The binder covers a surface of the Geotrichum candidum glutaredoxin domain-containing protein where the start of a helix meets a short strand, with a loop and a tyrosine from another helix nearby.

Target sequence: MANQQLRAKIEATIKEFPVVVYSKSYCPYCQRTKALLRSLDVEGLKVFELDTLGDEGKQIQDELYEITGQRTVPNIFIGGKHIGGNSDLQQLESSGKLKDLLKEAGAL

Starting nanobody sequence: QVQLVESGGGLVQAGGSLRLSCAASGSTLSKYDSGWYRQAPGKQRELVAAIGVRGGIDYADSVKGRFTLSRDNAKNTVYLQMNSLKPEDTAVYYCNVQAEEDYWGQGTQVTVSS

Modelled complex:
Amino acid sequence: MANQQLRAKIEATIKEFPVVVYSKSYCPYCQRTKALLRSLDVEGLKVFELDTLGDEGKQIQDELYEITGQRTVPNIFIGGKHIGGNSDLQQLESSGKLKDLLKEAGAL
Amino acid sequence: QVQLVESGGGLVQAGGSLRLSCAASGSTLSKYDSGWYRQAPGKQRELVAAIGVRGGIDYADSVKGRFTLSRDNAKNTVYLQMNSLKPEDTAVYYCNVQAEEDYWGQGTQVTVSS
Repeated sequence: MANQQLRAKIEATIKEFPVVVYSKSYCPYCQRTKALLRSLDVEGLKVFELDTLGDEGKQIQDELYEITGQRTVPNIFIGGKHIGGNSDLQQLESSGKLKDLLKEAGAL
Repeated sequence: QVQLVESGGGLVQAGGSLRLSCAASGSTLSKYDSGWYRQAPGKQRELVAAIGVRGGIDYADSVKGRFTLSRDNAKNTVYLQMNSLKPEDTAVYYCNVQAEEDYWGQGTQVTVSS
């Protein structure tokens, strides 16, 4: 049905782009996530600002919750893997794992 | 509506330990990034530690190795174990939950005397 089509689009997006961030433009944690990724000169970064997409943005957020168990933004994917939110991403950077993960995904 | 109740602050000598607790009601902590921020007089509120929905913990550099953040999902509570405390750790500590909007506790004072 409509949710199945949307799920397929989301899964295709996550597979196609090395790094995908589902975001809201006003969210400070989303801003921190984007700032970190941009400071590393990530290639293939796809950002969806869900607050600018009206009802479709809400539907995407609901479907991400069904796929991942996470409703919140930022909702981050690297190399097809669900990373989680900003705190999860920051931990990967501070532990020295983030660059390795980005290289595996083809983003570095 | 999320309500956050902090406890565990107080006065402690340098080198000592404290354990802060933040019990949440009105929502499940594990659905959100949550943790602790602090604010010293005349300074900006700063991150101390936050745990993400996938369990990744982001620590401020100034507390790494001394502070440990943990979450007990059964009790819907997040804890901050603070060891090797320094006078520089003196601040009001605020529990934080990052839902659709930020939720903050009332704050608990931690004072570390030399």

Residues are numbered sequentially along each chain, without an antibody numbering scheme. All structures and binding effects here are computed, and none has been measured.

At the start, the binder's CDR2 backbone, from V53 to G56, hydrogen-bonds to target D88. CDR1 meets target T72 and S87, and CDR3 rests on target Y29. Each variant is made from and compared with the reference, the best design so far.

## Variant 1

Does binding get worse or better with I51Y? Much worse, the prediction says. Both isoleucine and tyrosine only graze target S87, but the surroundings shift: binder D33 loses its hydrogen bonds to that serine, and binder Y32 leaves target T72. New contacts form elsewhere, yet the larger ring seems to unsettle CDR1.

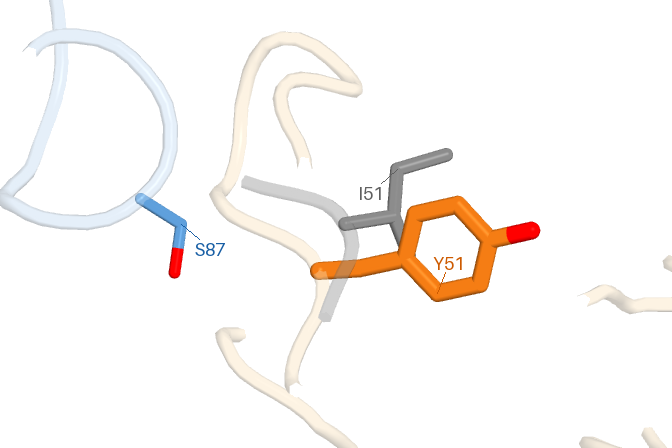
I51Y beside target S87, with the old side chain gray, the new one orange and the target blue. Each close-up shows one of several predicted models, with close polar atoms joined by dashes; the text follows the consensus of the predictions, so the two can differ.

## Variant 2

Is V53H/R54L/I57H harmful or helpful to the complex? It is predicted to be very harmful. In the reference, binder V53 and R54 cover target Q70 and the H82 to G84 strand. The variant cannot be placed reliably, so neither its contacts nor the swap responsible can be identified.

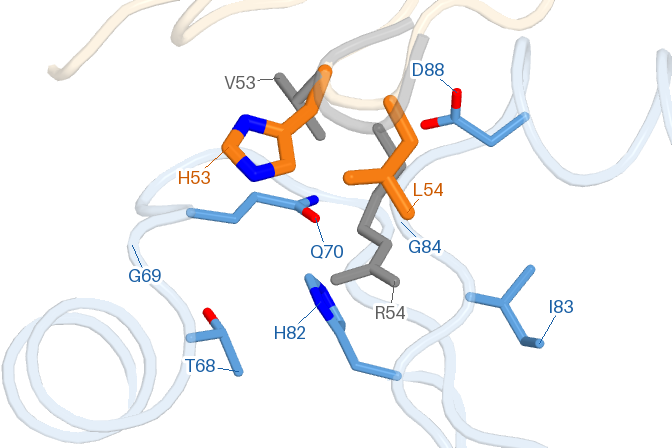
R54L and V53H near target Q70, H82, G84 and D88.

## Variant 3

True or false: R54D/I57F/D58E would cost the binder some binding. True, with a large predicted loss. No dependable binding arrangement emerges. Replacing binder R54 with an acid beside target D88 could cause repulsion, though the other swaps may contribute, since binder D58 pairs with target R32 in the reference.

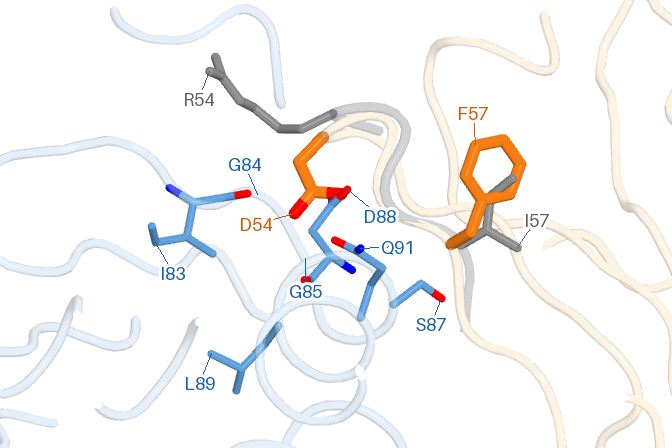
R54D and I57F, overlaid on the reference pose, near target I83, D88 and Q91.

## Variant 4

Verdict on D33E/Q98W? Beneficial in the model, and this becomes the reference. Binder E33 keeps the hydrogen bonds to target S87, reaches target Y29 and the N86 backbone, and no longer puts its charge close to target D88. Binder W98 still lies on target Y29, while adding packing against C27 and a hydrogen bond to the V73 backbone.

Binder N96 also replaces D102 as hydrogen-bond partner to target Y29. The longer acid and the broad indole ring both look useful, but their effects cannot be separated.

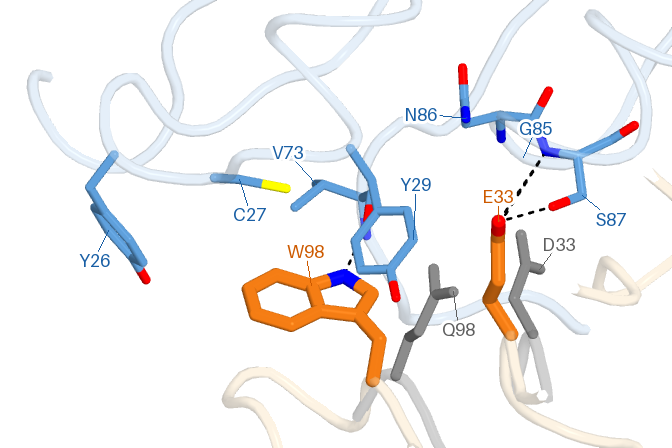
D33E and Q98W among target C27, Y29, V73, N86 and S87.

## Variant 5

Is binding worse or better with I51Y/G52H? Much worse, by prediction. Binder I51 and G52 make only slight contact with the target's helix, yet the variant has no trustworthy placement. I51Y has already fared poorly alone, and a ring replacing glycine may add crowding.

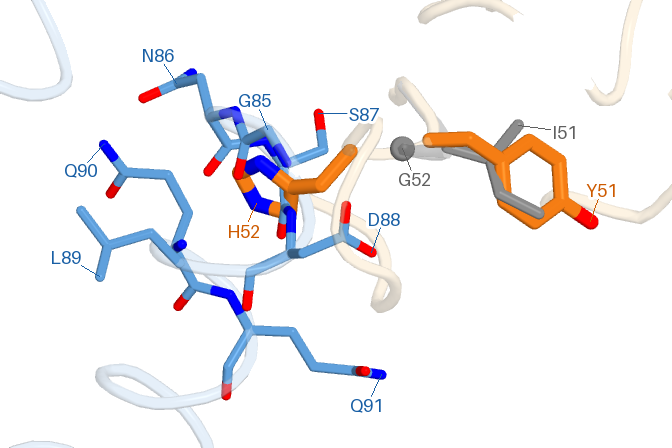
G52H and I51Y, overlaid on the reference pose, near target S87 and D88.

## Variant 6

Does R54Y harm or help the complex? It harms the modelled complex. Tyrosine keeps arginine's packing partners, but hydrogen-bonds to the side chain of target H82 instead of its backbone. Binder V53 leaves target G84, and binder E100 loses a salt bridge to target K24. New hydrogen bonds along the target's helix apparently do not compensate.

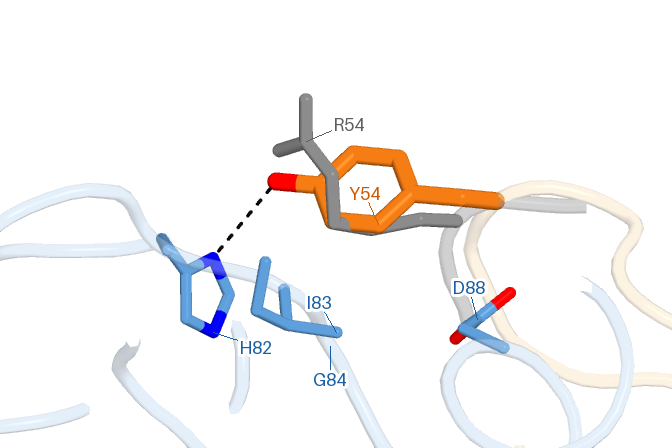
R54Y with target H82, I83, G84 and D88.

## Variant 7

True or false: E100K would weaken binding. True, and the computed loss is large. Binder E100 forms a salt bridge with target K24 in the reference, whereas the variant's position is uncertain. Turning that attraction into repulsion between lysines is a plausible cause.

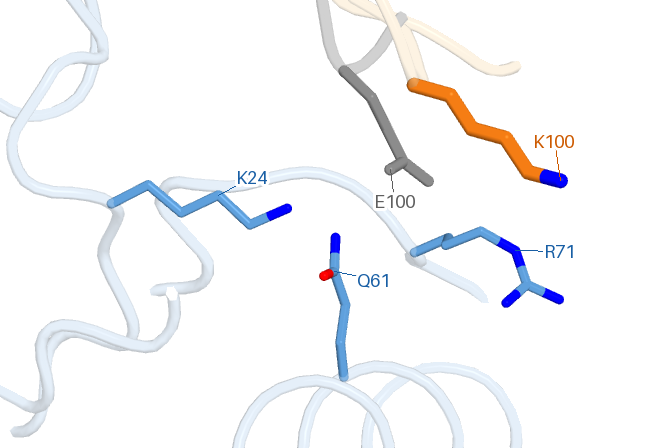
E100K near target K24, Q61 and R71.

## Variant 8

What is the verdict on R54H? Strongly detrimental, as modelled. Histidine keeps the contacts with target D88 but gives up the H82 to G84 strand, and the salt bridge from binder E100 to target K24 disappears. The shorter side chain probably cannot span the surface that arginine covers.

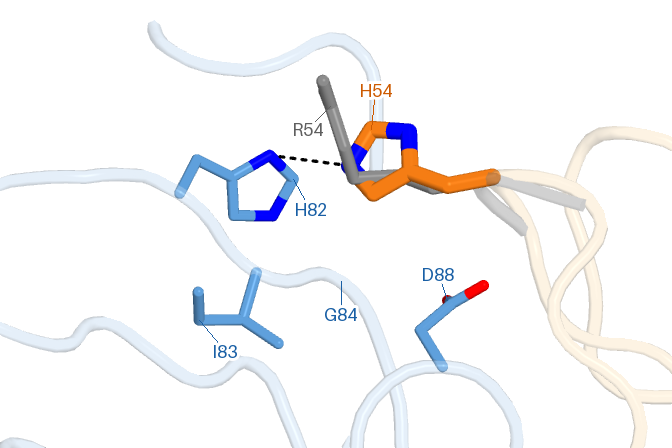
R54H with target H82, I83, G84 and D88.

## Variant 9

Does A50S make binding worse or better? Better, the model suggests, and the swap is carried forward. Alanine scarcely reaches target S87, while serine hydrogen-bonds to it. The added hydroxyl seems to supply a polar partner with very little extra bulk.

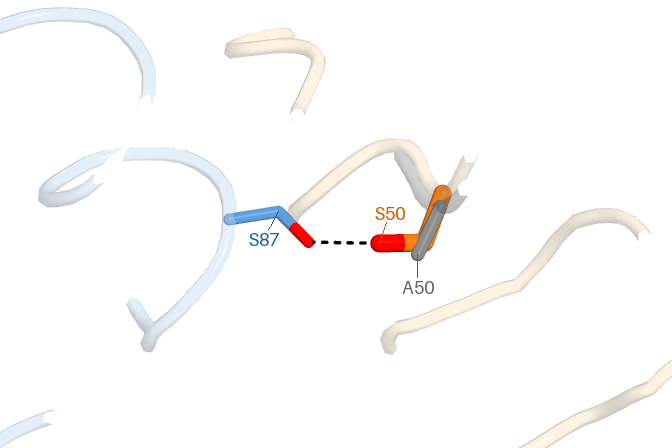
A50S beside target S87.

## Variant 10

Is K31R/E33M/G52A harmful or helpful? Very harmful, according to the prediction. The binder finds no convincing fit. Methionine cannot reproduce the carboxylate hydrogen bonds from binder E33 to target S87, which may explain the loss. Binder K31 and G52 touch the target only lightly, but their swaps could matter too.

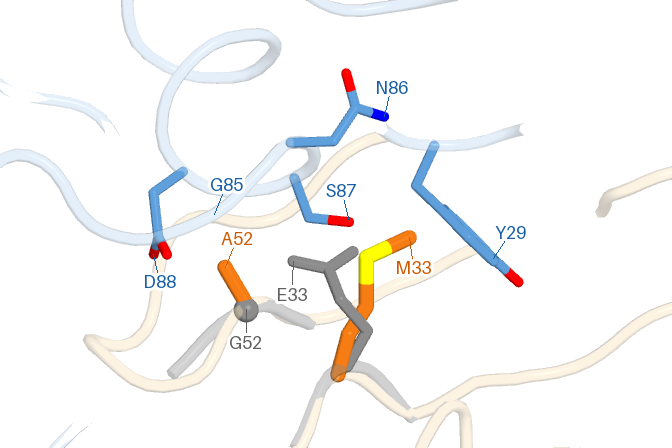
E33M and G52A, overlaid on the reference pose, near target Y29, S87 and D88.

## Variant 11

True or false: R54Y would cost binding now that the binder carries S50. True, and this time the predicted loss is large. Tyrosine again trades the backbone of target H82 for its side chain, and binder V53 again leaves target G84. Gains elsewhere, including a salt bridge from binder D58 to target R32, do not rescue it. The repeat suggests that arginine's hold on the strand matters, though the contacts do not explain the steeper drop.

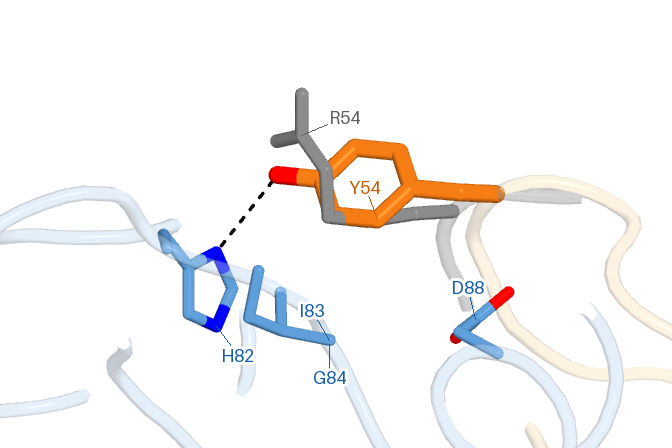
R54Y alongside target H82, I83, G84 and D88.

## Variant 12

Verdict on G56H? Highly detrimental to predicted binding. The backbone of binder G56 hydrogen-bonds to target D88, and with histidine there the complex cannot be modelled with confidence. Glycine allows tight turns that other residues strain to adopt, and this loop may depend on that freedom.

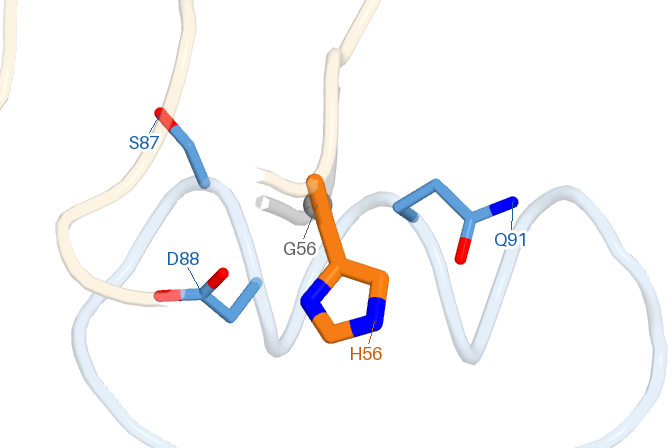
G56H near target S87, D88 and Q91.

## Variant 13

Will binding be worse or better with E33D/G56D/D58Y? It is expected to be much worse. No reliable pose results. The swaps shorten the acid that holds target S87, put a negative charge near target D88, and add bulk by target Q90. Any of these could contribute.

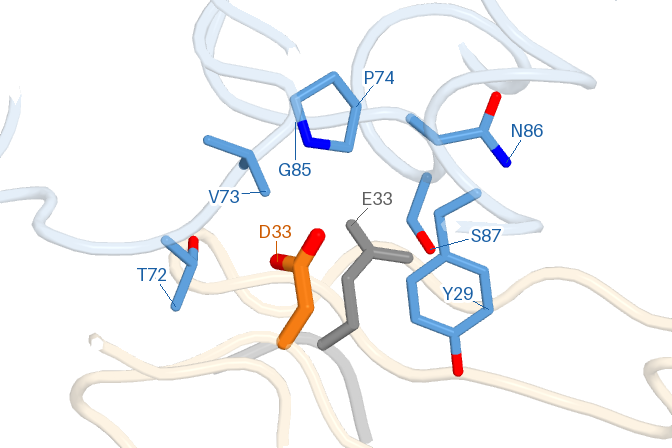
E33D near target Y29, N86 and S87.

## Variant 14

Would E33W/G56Q harm or help the complex? The model predicts severe harm. Binder E33 and G56 hydrogen-bond to target S87 and D88 respectively, and without them the docking is unresolved. Tryptophan may be too bulky for this polar spot, and glutamine may distort the turn.

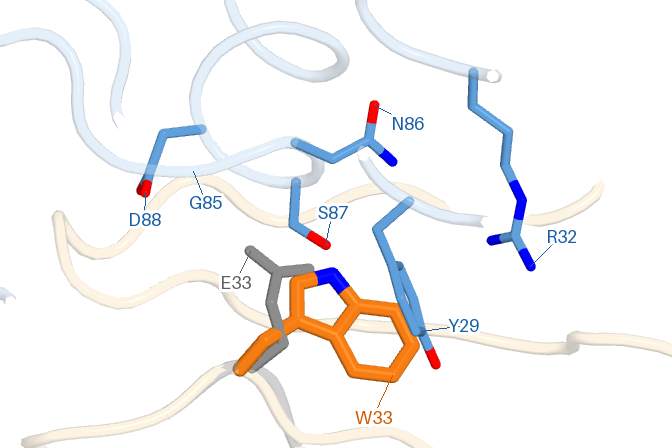
E33W, overlaid on the reference pose, near target Y29, R32, N86 and S87.

## Variant 15

True or false: Y32V/V53W/W98H would cost the binder some binding. False; it gains predicted binding and becomes the reference. Binder W53 keeps target Q70 and the backbone bond to D88, while exchanging target G84 for G69 and H82. Binder V32 rests on target T72, as tyrosine does. Binder H98 gives up target C27 and P28 but retains Y29 and the hydrogen bond to the V73 backbone.

Binder R54 also gains packing against target D88, and binder E100 against target R71. A broad ring bridging the target's loop and strand is an appealing explanation, but no variant isolates it.

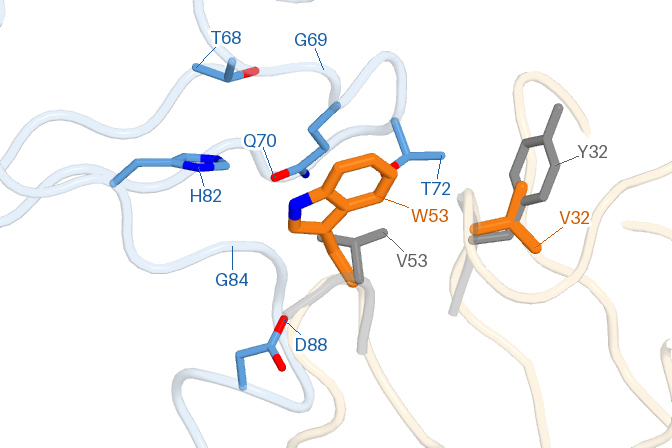
V53W and Y32V among target G69, Q70, T72, H82 and D88.

## Variant 16

And the verdict on D58T/D102E? Detrimental, by prediction. Binder T58 lies against target S87 and Q90 just as aspartate does, and either acid at binder position 102 merely brushes target Y29. The contacts leave this loss unexplained.

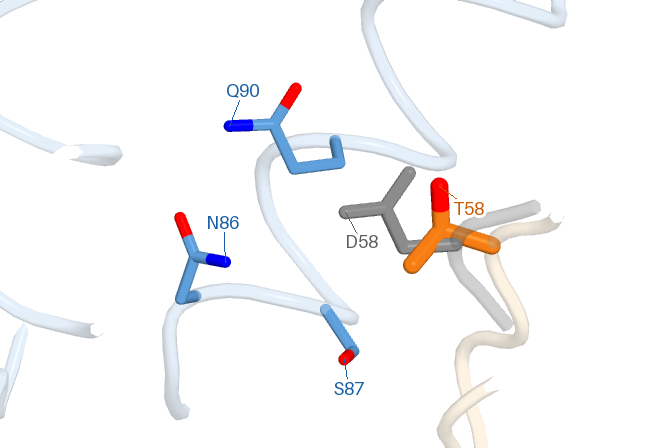
D58T with target N86, S87 and Q90.

## Variant 17

Does binding get worse or better with G52R/R54Y/E100Q? Much worse, in the model. The variant's contacts are too uncertain to read. In the reference, binder R54 bonds to both backbone and side chain of target H82, and binder E100 leans on target R71. R54Y is unfavorable alone in earlier references, and arginine at binder position 52 may crowd the target's helix.

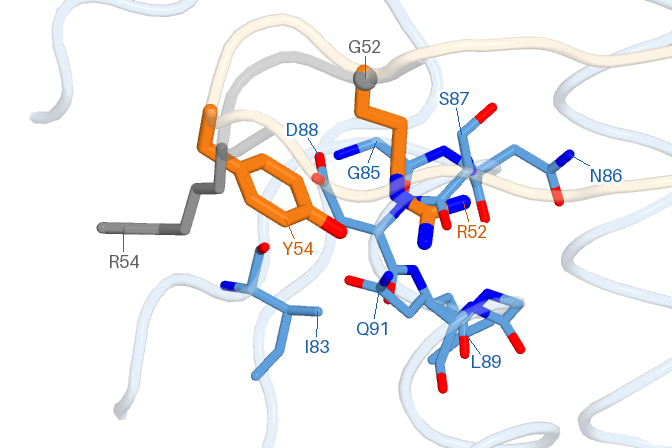
R54Y and G52R, overlaid on the reference pose, near target I83, S87 and D88.

## Variant 18

Is G56P/A99R harmful or helpful? Very harmful to computed binding. No credible placement is found. Proline restricts the backbone and lacks the amide hydrogen that binder G56 probably offers target D88. Binder A99 only skims target T72, but the much larger arginine may share the blame.

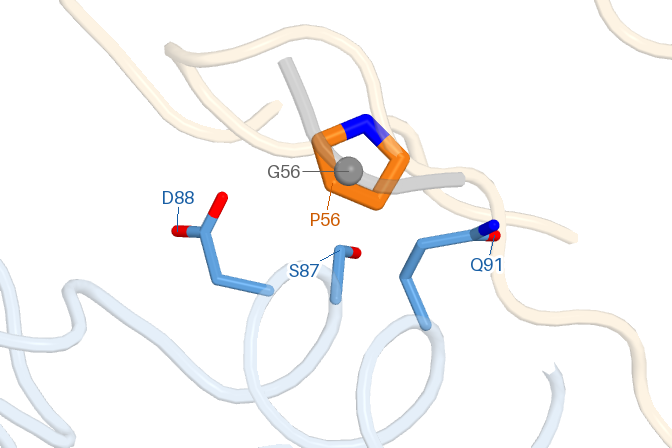
G56P near target S87, D88 and Q91.

## What the target wants

The best design is variant 15, which carries Y32V/D33E/A50S/V53W/Q98H relative to the start. Its predicted binding is far better than the starting design's, and its interface is modelled with confidence.

Final sequence: QVQLVESGGGLVQAGGSLRLSCAASGSTLSKVESGWYRQAPGKQRELVASIGWRGGIDYADSVKGRFTLSRDNAKNTVYLQMNSLKPEDTAVYYCNVHAEEDYWGQGTQVTVSS

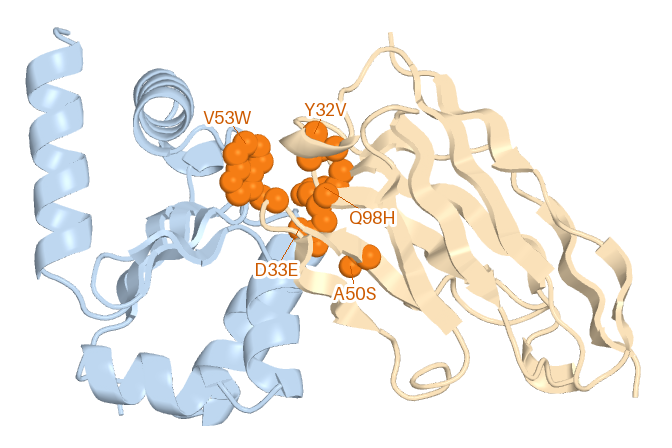
The whole final complex, with the target pale blue, the binder pale orange and the side chains that differ from the start as orange spheres.

The predictions favor a polar grip on the start of the target's N86 to Q91 helix. Glutamate at binder position 33 reaches the backbone there, serine at 50 bonds to target S87, and the binder's backbone from 53 to 56 holds target D88. Of the retained swaps, only A50S shows its benefit alone.

Beside that grip, they favor arginine at binder position 54, reaching the backbone of target H82. The best design also has tryptophan at 53 across target G69, Q70 and H82, and a ring at 98 that lies on target Y29 while bonding to the V73 backbone. Binder Y37 and N96 add hydrogen bonds to target Y29, and valine at binder position 32 suffices against target T72.

In the binder, the predictions argue against tyrosine at 51, tyrosine or histidine at 54, histidine at 56 and lysine at 100. Combined swaps suggest, less directly, keeping glycine at 52 and 56, glutamate at 33 and aspartate at 58.